# Editing a minibinder against pyrophosphatase PpaX

The target is the bacterial pyrophosphatase PpaX.

Target sequence: MGLPKLASGVALSTFLFDLDGTLIDSIELILRSYRHTMRTHRGLEPPDEVWMQGLGTPLWVQFRHWTEDPAEIDAMVATYRAYNLEHHDAMVRPYDGVVAAVRDLKRCNKTLGLVTSKVRSGALRGLQVAGLEDAFQVIVGSDEVTHPKPHPEPVLKALEQLGVPAPDAVFIGDSRHDIECGRAAGVKTAAALWGPFDRSHLADLEPDYWLERPEDIRSLTADS

Starting binder: MTAEELLERIKKAIEKAFESDEMLEKALEEGYEILKELGLTDNPSYELIGFVIENFLEEHGIDVEELSYEEELIIYYGASLLKKAYEKKKEEQ

The two are predicted to dock like this:
């Protein structure tokens, strides 16, 4: 027995979102945090392309190319995080059109959840900057799961807390980890192309929907 | 311990952690044993755990630049699980 294949226009009741790269644009903050870290620990400034190529991998994966010393990995991570935290509210912004798109979903009485690789407290802070702190019925941070994305646990936990079956939901994200997570959880998957990753980066994962702009989210609400 | 043995132990601990609350407890116990064998018992960060795992693999013959996507995920999930194992152990003390 297979899940029914959703055709265009099937009404989705539940919209799960990633945070960074989907709702909030944190790329400049990330790049500045790397630059600050490298100036502090190495006195040099690699081109931004170095960091963009590894975007979405853990910090140690990026920093190991610059040091073999475990103590220096910890120091670099601490420097990165201190800068990132200090400058977060000044530099993080919602993507153009995202706030309006989320508000439209609320107006249509859709159920909203957040599923993020950030810890819950950082996720709440990002939502506050975007003026979306009251938009989501459920927030699943990385500190609330044993297995992070791309494992399905974060999305499954959100569905459980909402009491919603997977076929009624879509997970909207910008990264490979988001698409893999949503697919493994059995929800529809939507690629947010306004984030840092383009179509060619995600195409082999075959997301169910491609969203060029936040306004395109409305197309997934067949009853609106 | 070989590089292959470390990866297999981490993979098995991850699988146990998903099975049940009882198996999660056993996975965390194994995770803490792995931390001890890697010398990571002084409040290691998630990033330090991941870095040390990868260094161990390279020192024992696995080129981390050639890991499969699945093997990379074992390391990422493993570092997260081992961090939780440390935290659980310290809560019990």
């Amino acid at each position: 027995m297979g899940l029914p294949k959703l055709a265009s226009g099937v009404a989705l009741s539940t919209f799960l979102f990633d945070l960074d790269g989907t709702l909030i644009d944190s790329i400049e903050l990330i790049l500045r945090s790397y630059r600050h870290t490298m100036r502090t620990h190495r006195g040099l400034e690699p081109p931004d392309e170095v960091w963009m190529q590894g975007l979405g991998t853990p910090l140690w994966v990026q920093f190991r190319h610059w040091t073999e010393d475990p103590a220096e990995i910890d120091a670099m991570v601490a420097t990165y995080r201190a800068y990132n935290l200090e400058h977060h509210d000044a530099m993080v912004r919602p993507y153009d059109g995202v706030v309006a798109a989320v508000r439209d979903l609320k107006r249509c009485n859709k159920t909203l959840g957040l599923v993020t690789s950030k810890v819950r407290s950082g996720a709440l802070r990002g939502l506050q900057v975007a003026g979306l702190e009251d938009a989501f019925q459920v927030i699943v941070g990385s500190d609330e799961v044993t297995h992070p994305k791309p494992h399905p646990e974060p999305v499954l936990k959100a569905l459980e807390q909402l009491g919603v079956p997977a076929p009624d939901a879509v997970f909207i994200g910008d990264s490979r980890h988001d698409i893999e997570c949503g697919r493994a959880a059995g929800v529809k998957t939507a690629a947010a192309l306004w984030g840092p990753f383009d179509r060619s980066h995600l195409a082999d994962l075959e997301p169910d929907y491609w969203l060029e702009r936040p306004e395109d989210i409305r197309s997934l609400t067949a009853d609106s | 311990m070989t590089a292959e043995e470390l990866l297999e132990r981490i993979k098995k601990a991850i699988e146990k952690a998903f099975e049940s609350d009882e198996m999660l407890e056993k996975a965390l116990e194994e995770g803490y044993e792995i931390l001890k064998e890697l010398g990571l018992t002084d409040n290691p960060s998630y990033e330090l755990i991941g870095f040390v795992i990868e260094n161990f693999l390279e020192e024992h013959g696995i080129d981390v630049e050639e890991l499969s996507y699945e093997e990379e995920l074992i390391i990422y999930y493993g570092a997260s699980l081992l961090k939780k194992a440390y935290e659980k152990k310290k809560e019990e003390q």

All structures and binding outcomes here are computed, and only experiments could confirm them.

## 1. L48Y+E58V

Q: In helix 3, binder L48 rests against target P70 and D74, and binder E58 forms a salt bridge with target R64. Would L48Y+E58V likely compromise the binder's hold?

A: Yes, the predicted hold is far weaker, so the starting design remains the running best. No reliable bound arrangement emerges. Tyrosine may crowd the leucine's site, and valine cannot pair with arginine, but either edit could be responsible.

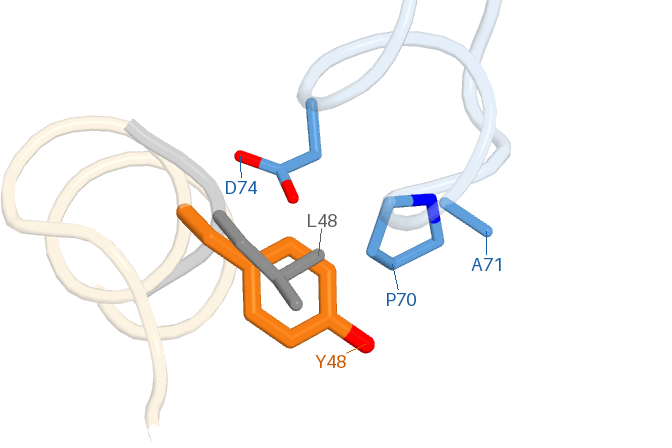
L48Y beside target P70, A71 and D74, with the old side chain gray, the new one orange and target residues blue. Only one of the repeated predictions is pictured each time, with dashes for its possible hydrogen bonds; the text follows the consensus of the predictions, so the two can differ.

## 2. L28F+N55Y

Q: Binder L28, in helix 2, has no steady target contact, while N55, in helix 3, hydrogen-bonds to target R64. With L28F+N55Y, would the binder hold on more firmly?

A: Yes, more firmly by prediction, and both edits are carried forward. F28 only grazes target T146, and Y55 target E68. Elsewhere, binder E65 gains a salt bridge with target R64, binder S80 meets target P148, and binder F18 trades target H147 for L156. The benefit may come from these indirect adjustments.

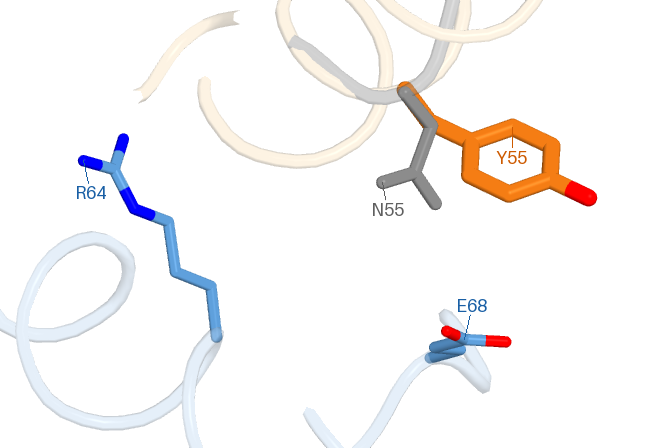
N55Y with target R64 and E68.

## 3. Y76E+Y77L

Q: In helix 4, binder Y76 lies against target P58, W60 and V61. Its neighbor Y77 covers target H147, P148, P150 and H151, hydrogen-bonding to the H151 backbone. Does Y76E+Y77L make the binder less sticky?

A: Yes, far less sticky in the prediction, and the running best stands. The variant cannot be placed with confidence. Plausibly, glutamate brings charge to a nonpolar patch, while leucine lacks the tyrosine's broad ring and hydroxyl.

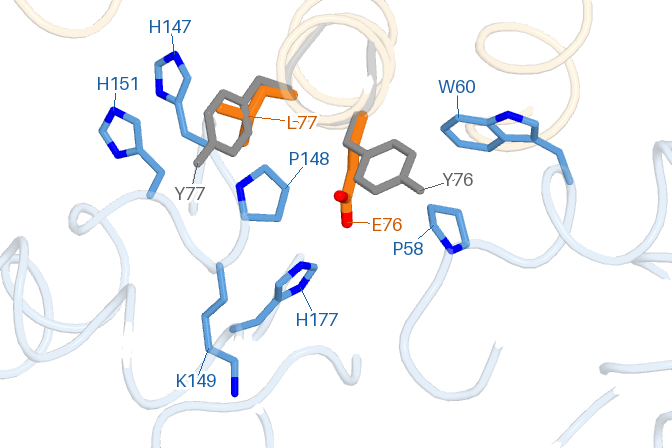
Y76E+Y77L laid onto the earlier design's pose, near target residues including P58, W60, P148 and H151.

## 4. I14Q

Q: Binder I14, in helix 1, leans on target H147 and shares a backbone hydrogen bond with it. Does the I14Q variant hold on more tightly?

A: Yes, its modelled grip tightens, and it becomes the running best. Q14 keeps the hydrogen bond without the packing. Binder K84 gains a hydrogen bond to the target V145 backbone, and binder F18 leaves target L156. The gain belongs to this edit, though the contacts do not clearly explain it.

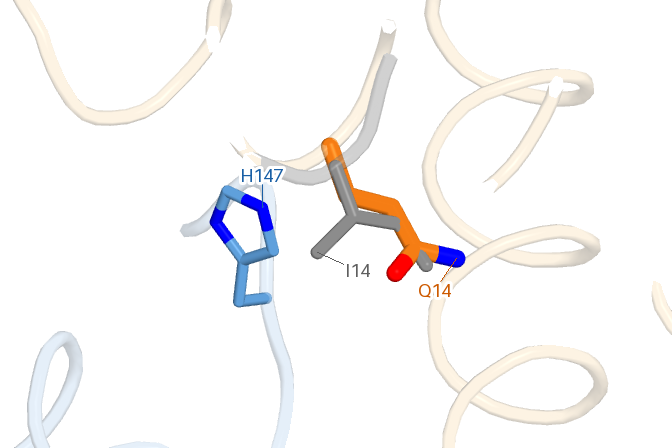
I14Q with target H147.

## 5. E65D+Y69R

Q: Binder loop residue E65 pairs with target R64. Binder Y69, in helix 4, hydrogen-bonds to target H177 and E180 and rests on the latter. Does E65D+Y69R bind less well than the running best?

A: No, it is predicted to bind about as well, and the running best stays. D65 keeps the salt bridge, while R69 bonds to target H177 and forms a salt bridge with target E180. Binder V64 also meets target R64. One workable set of polar contacts seems to replace another.

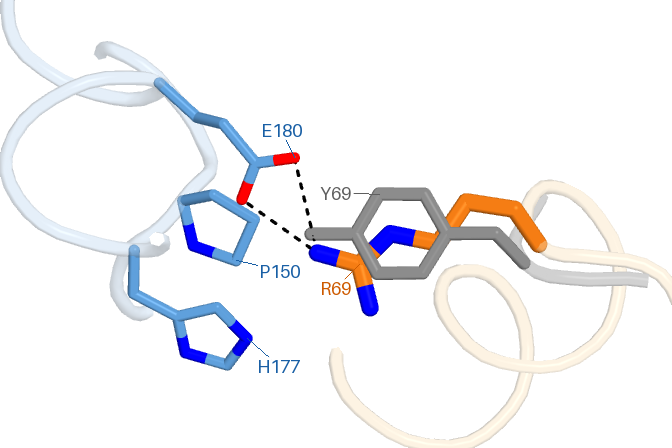
Y69R with target P150, H177 and E180.

## 6. Y46P+F51V

Q: In helix 3, binder Y46 touches target W60, and binder F51 nestles among target W60, R64, E68, D69, P70 and I73. Would Y46P+F51V likely weaken the hold?

A: Yes, the computed hold suffers greatly, and neither edit is kept. No trustworthy complex is found. Valine probably underfills the phenylalanine's pocket, and proline removes another aromatic ring while restricting the backbone.

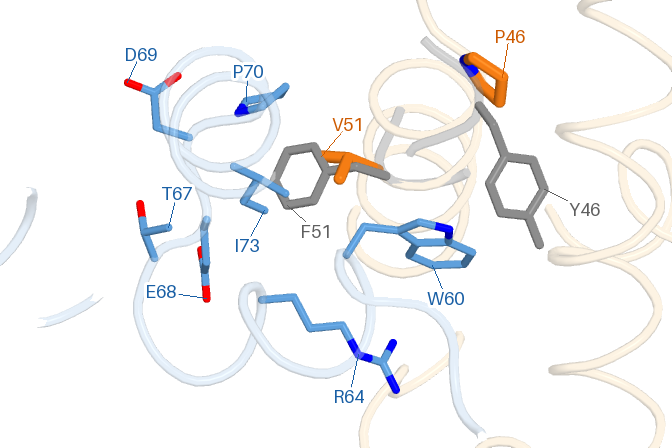
Y46P+F51V among target residues including W60, R64, P70 and I73.

## 7. E47D+Y76M

Q: Binder E47, in helix 3, contacts target W60 and V77 and forms a salt bridge with target R81. Binder Y76 covers target P58, W60 and V61. Given E47D+Y76M, would the binder hold on more firmly?

A: Yes, a firmer hold is expected, and this becomes the running best. D47 keeps the glutamate's contacts and adds hydrogen bonds to the backbone of target L59 and W60. M76 lies against target P58 and H177. The shorter acid may position its carboxylate better, although neither edit is tested alone.

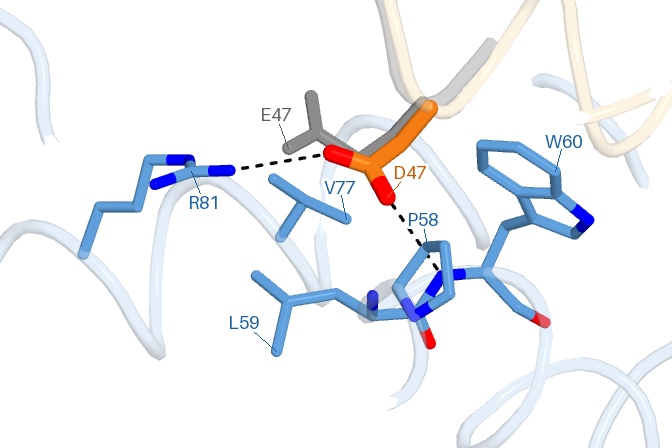
E47D with target P58, L59, W60, V77 and R81.

## 8. F18Y+A79R

Q: Binder F18, in helix 1, sits against target H151, E153 and L156, and binder A79, in helix 4, against target W60. With F18Y+A79R, does the binder become less sticky?

A: Yes, predicted stickiness falls sharply, and the variant is dropped. Its position on the target is uncertain. A long, charged arginine may not fit beside target W60, though the added hydroxyl at binder position 18 could also contribute.

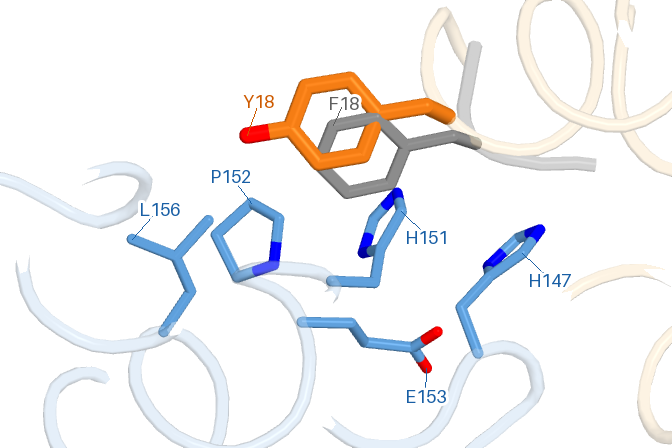
F18Y with target H147, H151, P152, E153 and L156.

## 9. F51L+L81T

Q: Binder F51 occupies the pocket around target W60, R64, P70 and I73, and binder L81, in helix 4, touches target T146. Does F51L+L81T grip more tightly?

A: No, its modelled grip loosens drastically, leaving the running best unchanged. No dependable binding geometry appears. Both smaller replacements for binder F51 fare badly, suggesting that the pocket needs the ring, but each comes with a second edit.

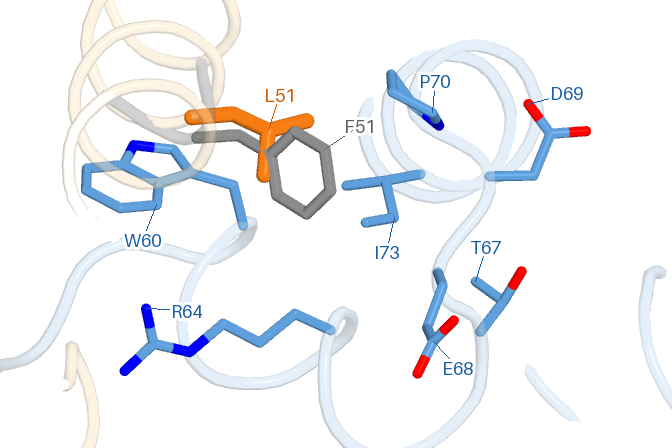
F51L among target residues including W60, R64, P70 and I73.

## 10. D47F+M76I

Q: Binder D47 bonds to the backbone of target L59 and W60, touches target W60 and V77, and pairs with target R81. Binder M76 contacts target P58 and H177. Does D47F+M76I bind less well than the running best?

A: Yes, far less well by prediction, so both edits are discarded. There is no convincing complex to inspect. Phenylalanine cannot supply the aspartate's polar bonds, and branched isoleucine may fit less easily than flexible methionine.

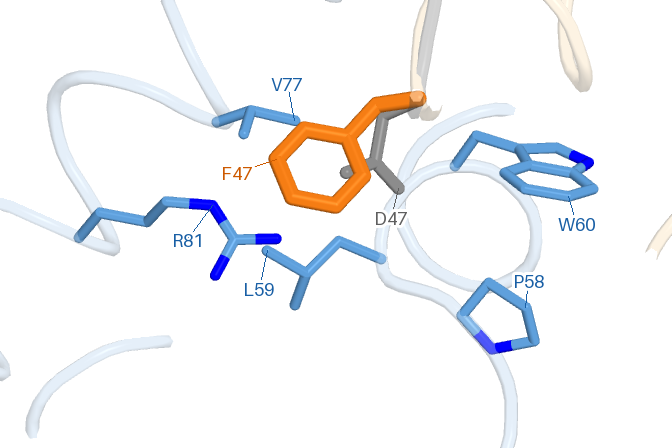
D47F laid onto the earlier design's pose, with target P58, L59, W60, V77 and R81.

## 11. F18W+L24K

Q: Binder F18 contacts target H151, E153 and L156, while binder L24, in helix 2, just brushes target T146. Would F18W+L24K likely compromise the hold?

A: Unlikely; the predicted hold tightens, and both edits join the running best. W18 keeps those contacts and reaches target H147, while K24 hydrogen-bonds to target T146. Binder K84 loses its bond to the target V145 backbone. The larger ring, the new polar contact or both may outweigh that loss.

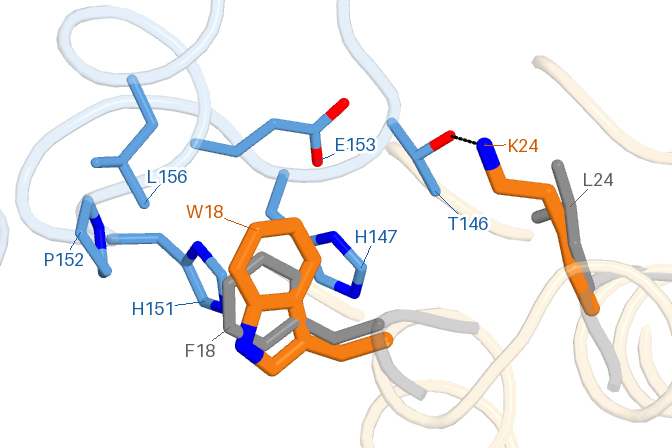
F18W+L24K with target T146, H147, H151, P152, E153 and L156.

## 12. G50A+L73F

Q: Binder G50, in helix 3, lightly touches target W60, and binder L73, in helix 4, rests on target P150. If it carried G50A+L73F, would the binder hold on more firmly?

A: No, it is computed to hold far less firmly, and the running best stays. The variant finds no well-defined seat. Both edits add bulk, so crowding near target W60 or P150 is a reasonable guess.

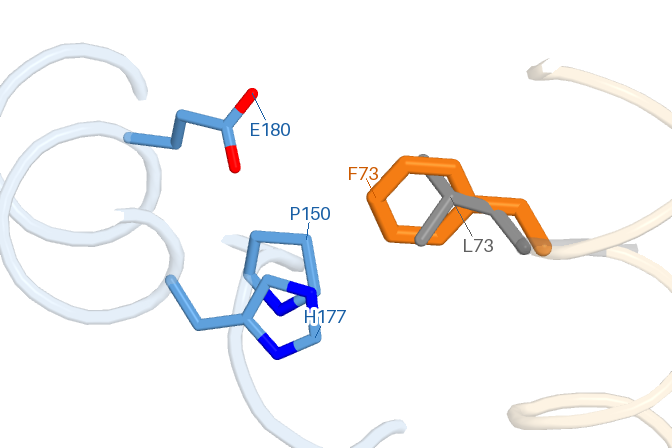
L73F laid onto the earlier design's pose, with target P150, H177 and E180.

## 13. A17P

Q: Binder A17, in helix 1, makes only glancing contact with target T146 and H147. Does A17P leave the binder less sticky?

A: Yes, it is predicted to be less sticky, and the edit is not kept. P17 skims target H147. Binder Q14 and K24 lose their hydrogen bonds to target H147 and T146, and binder W18 leaves target L156, although binder Y46 gains target P58. Proline probably distorts the helix and shifts its neighbors.

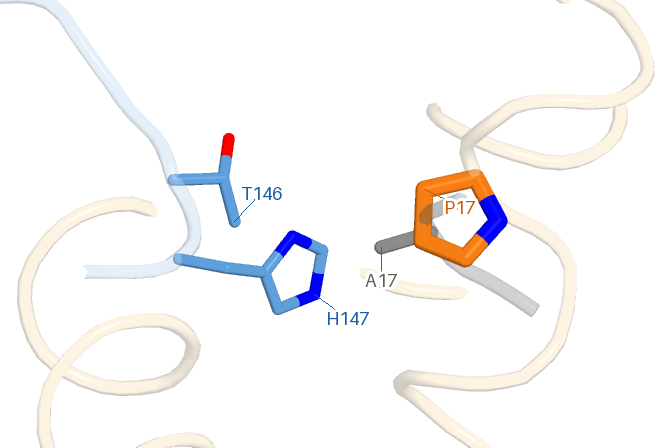
A17P with target T146 and H147.

## 14. A17L+F28Y

Q: Binder A17 scarcely reaches target T146 and H147, and binder F28 grazes target T146. Does the A17L+F28Y variant hold on more tightly?

A: No, its expected grip is much looser, so the running best stands. L17 presses on target T146 and H147, and Y28 hydrogen-bonds to T146. However, binder Q14, K24 and Y69 lose hydrogen bonds to target H147, T146 and H177, respectively. Added bulk here may create local contacts while unseating the wider interface.

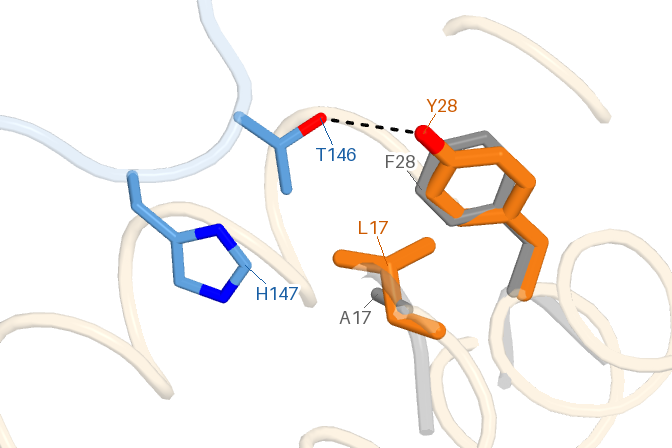
A17L+F28Y with target T146 and H147.

## 15. Y69K+L81I

Q: Binder Y69 hydrogen-bonds to target H177 and E180 and lies against E180, while binder L81 now only brushes target T146. Does Y69K+L81I bind less well than the running best?

A: Yes, predicted binding is weaker, and the variant is set aside. K69 hardly reaches either of the tyrosine's partners. Binder I81 and F28 settle against target T146, and binder K84 bonds to the target V145 backbone. Since the earlier arginine variant keeps both partners and breaks even, bonding to them may matter more than positive charge.

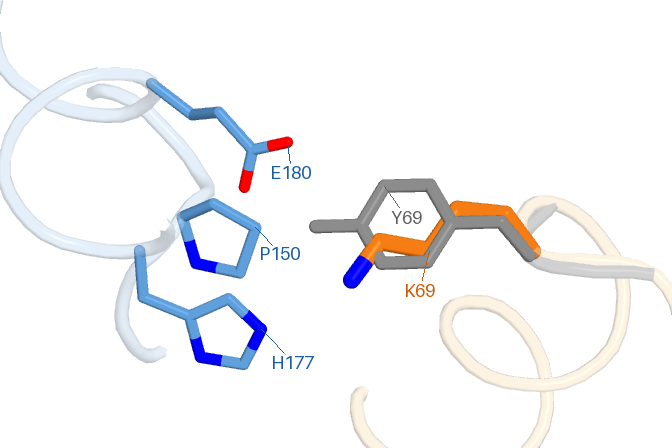
Y69K with target P150, H177 and E180.

## 16. E54D

Q: Binder E54, in helix 3, lies against target W60 and R64, with a hydrogen bond to the first and a salt bridge to the second. Would E54D likely weaken the hold?

A: Unlikely; the modelled hold is about the same, and the running best keeps E54. D54 still touches target W60 and pairs with target R64, but loses the hydrogen bond and the packing against R64. Binder Y46 gains target P58. Keeping the charge may be enough here.

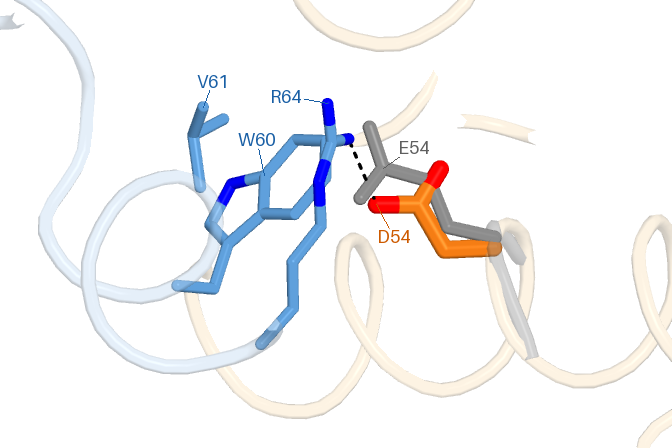
E54D with target W60, V61 and R64.

## 17. G50S+E65R

Q: Binder G50 skims target W60, and binder E65 pairs with target R64 and hydrogen-bonds to target H65. With G50S+E65R, would the binder hold on more firmly?

A: No, far less firmly by prediction, and neither edit is retained. Its placement is too uncertain to give contacts. Arginine may repel target R64, and serine may need room that glycine does not.

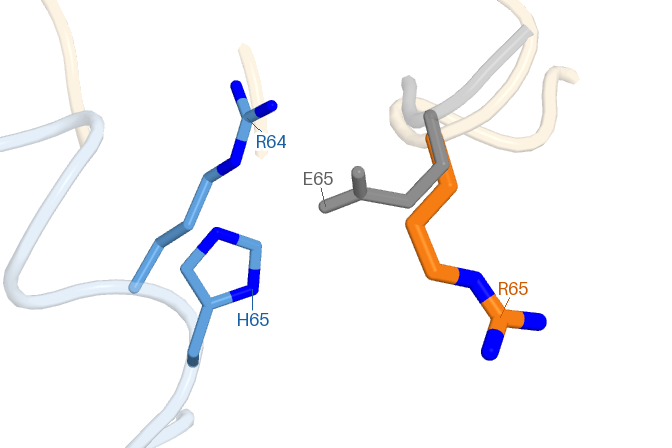
E65R laid onto the earlier design's pose, with target R64 and H65.

## 18. G50V+K84E

Q: Binder G50 just meets target W60, and binder K84, in helix 4, now hydrogen-bonds to the target D143 backbone. Does G50V+K84E make the binder less sticky?

A: Yes, computed stickiness drops steeply, and the running best stays. No credible bound structure results. Valine may crowd target W60, while glutamate cannot donate the lysine's hydrogen bond and brings negative charge near target D143 and E144.

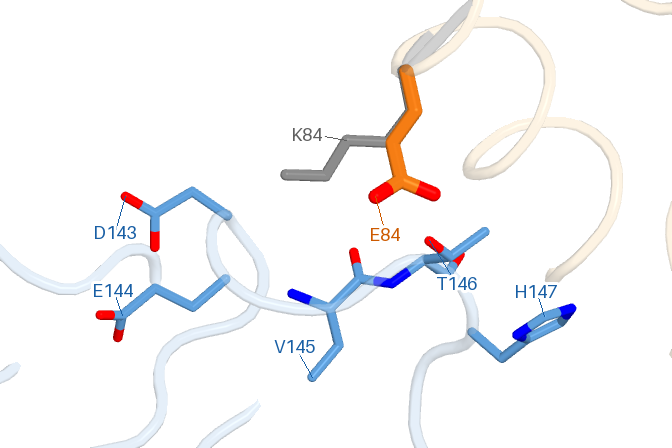
K84E laid onto the earlier design's pose, with target D143, E144, V145, T146 and H147.

## The final design

The overall best carries I14Q+F18W+L24K+L28F+E47D+N55Y+Y76M. It is predicted to bind far better than the start, with a confidently modelled interface.

Final binder: MTAEELLERIKKAQEKAWESDEMKEKAFEEGYEILKELGLTDNPSYDLIGFVIEYFLEEHGIDVEELSYEEELIIMYGASLLKKAYEKKKEEQ

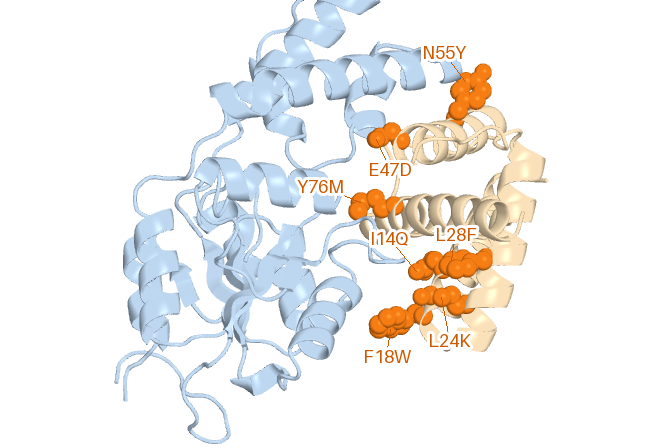
The whole final complex, with the target pale blue, the binder pale orange and side chains that differ from the start as orange spheres.

## What this target wants from a binder

Around target W60, the predictions favor a binder with aromatic F51 in the pocket, flanked by Y46 and L48, and a short acid at 47 to reach target R81 and the backbone of target L59 and W60. Acids at binder 54 and 65 complement target R64, and either length appears acceptable.

Along the target loop from D143 to H151 and its neighboring helices, they favor large rings at binder 18 and 77, leucine at 73, methionine at 76, glutamine at 14, and lysines as hydrogen-bond donors at 24 and 84. Binder position 69 does best when it bonds to both target H177 and E180.

The predictions disfavor shrinking binder F51, replacing interface acids with nonpolar or positive residues, putting proline at binder 17, and enlarging binder A17, G50 or A79, where a small residue may let the surfaces meet. Most of these preferences are inferred from paired edits, so each position's share remains uncertain.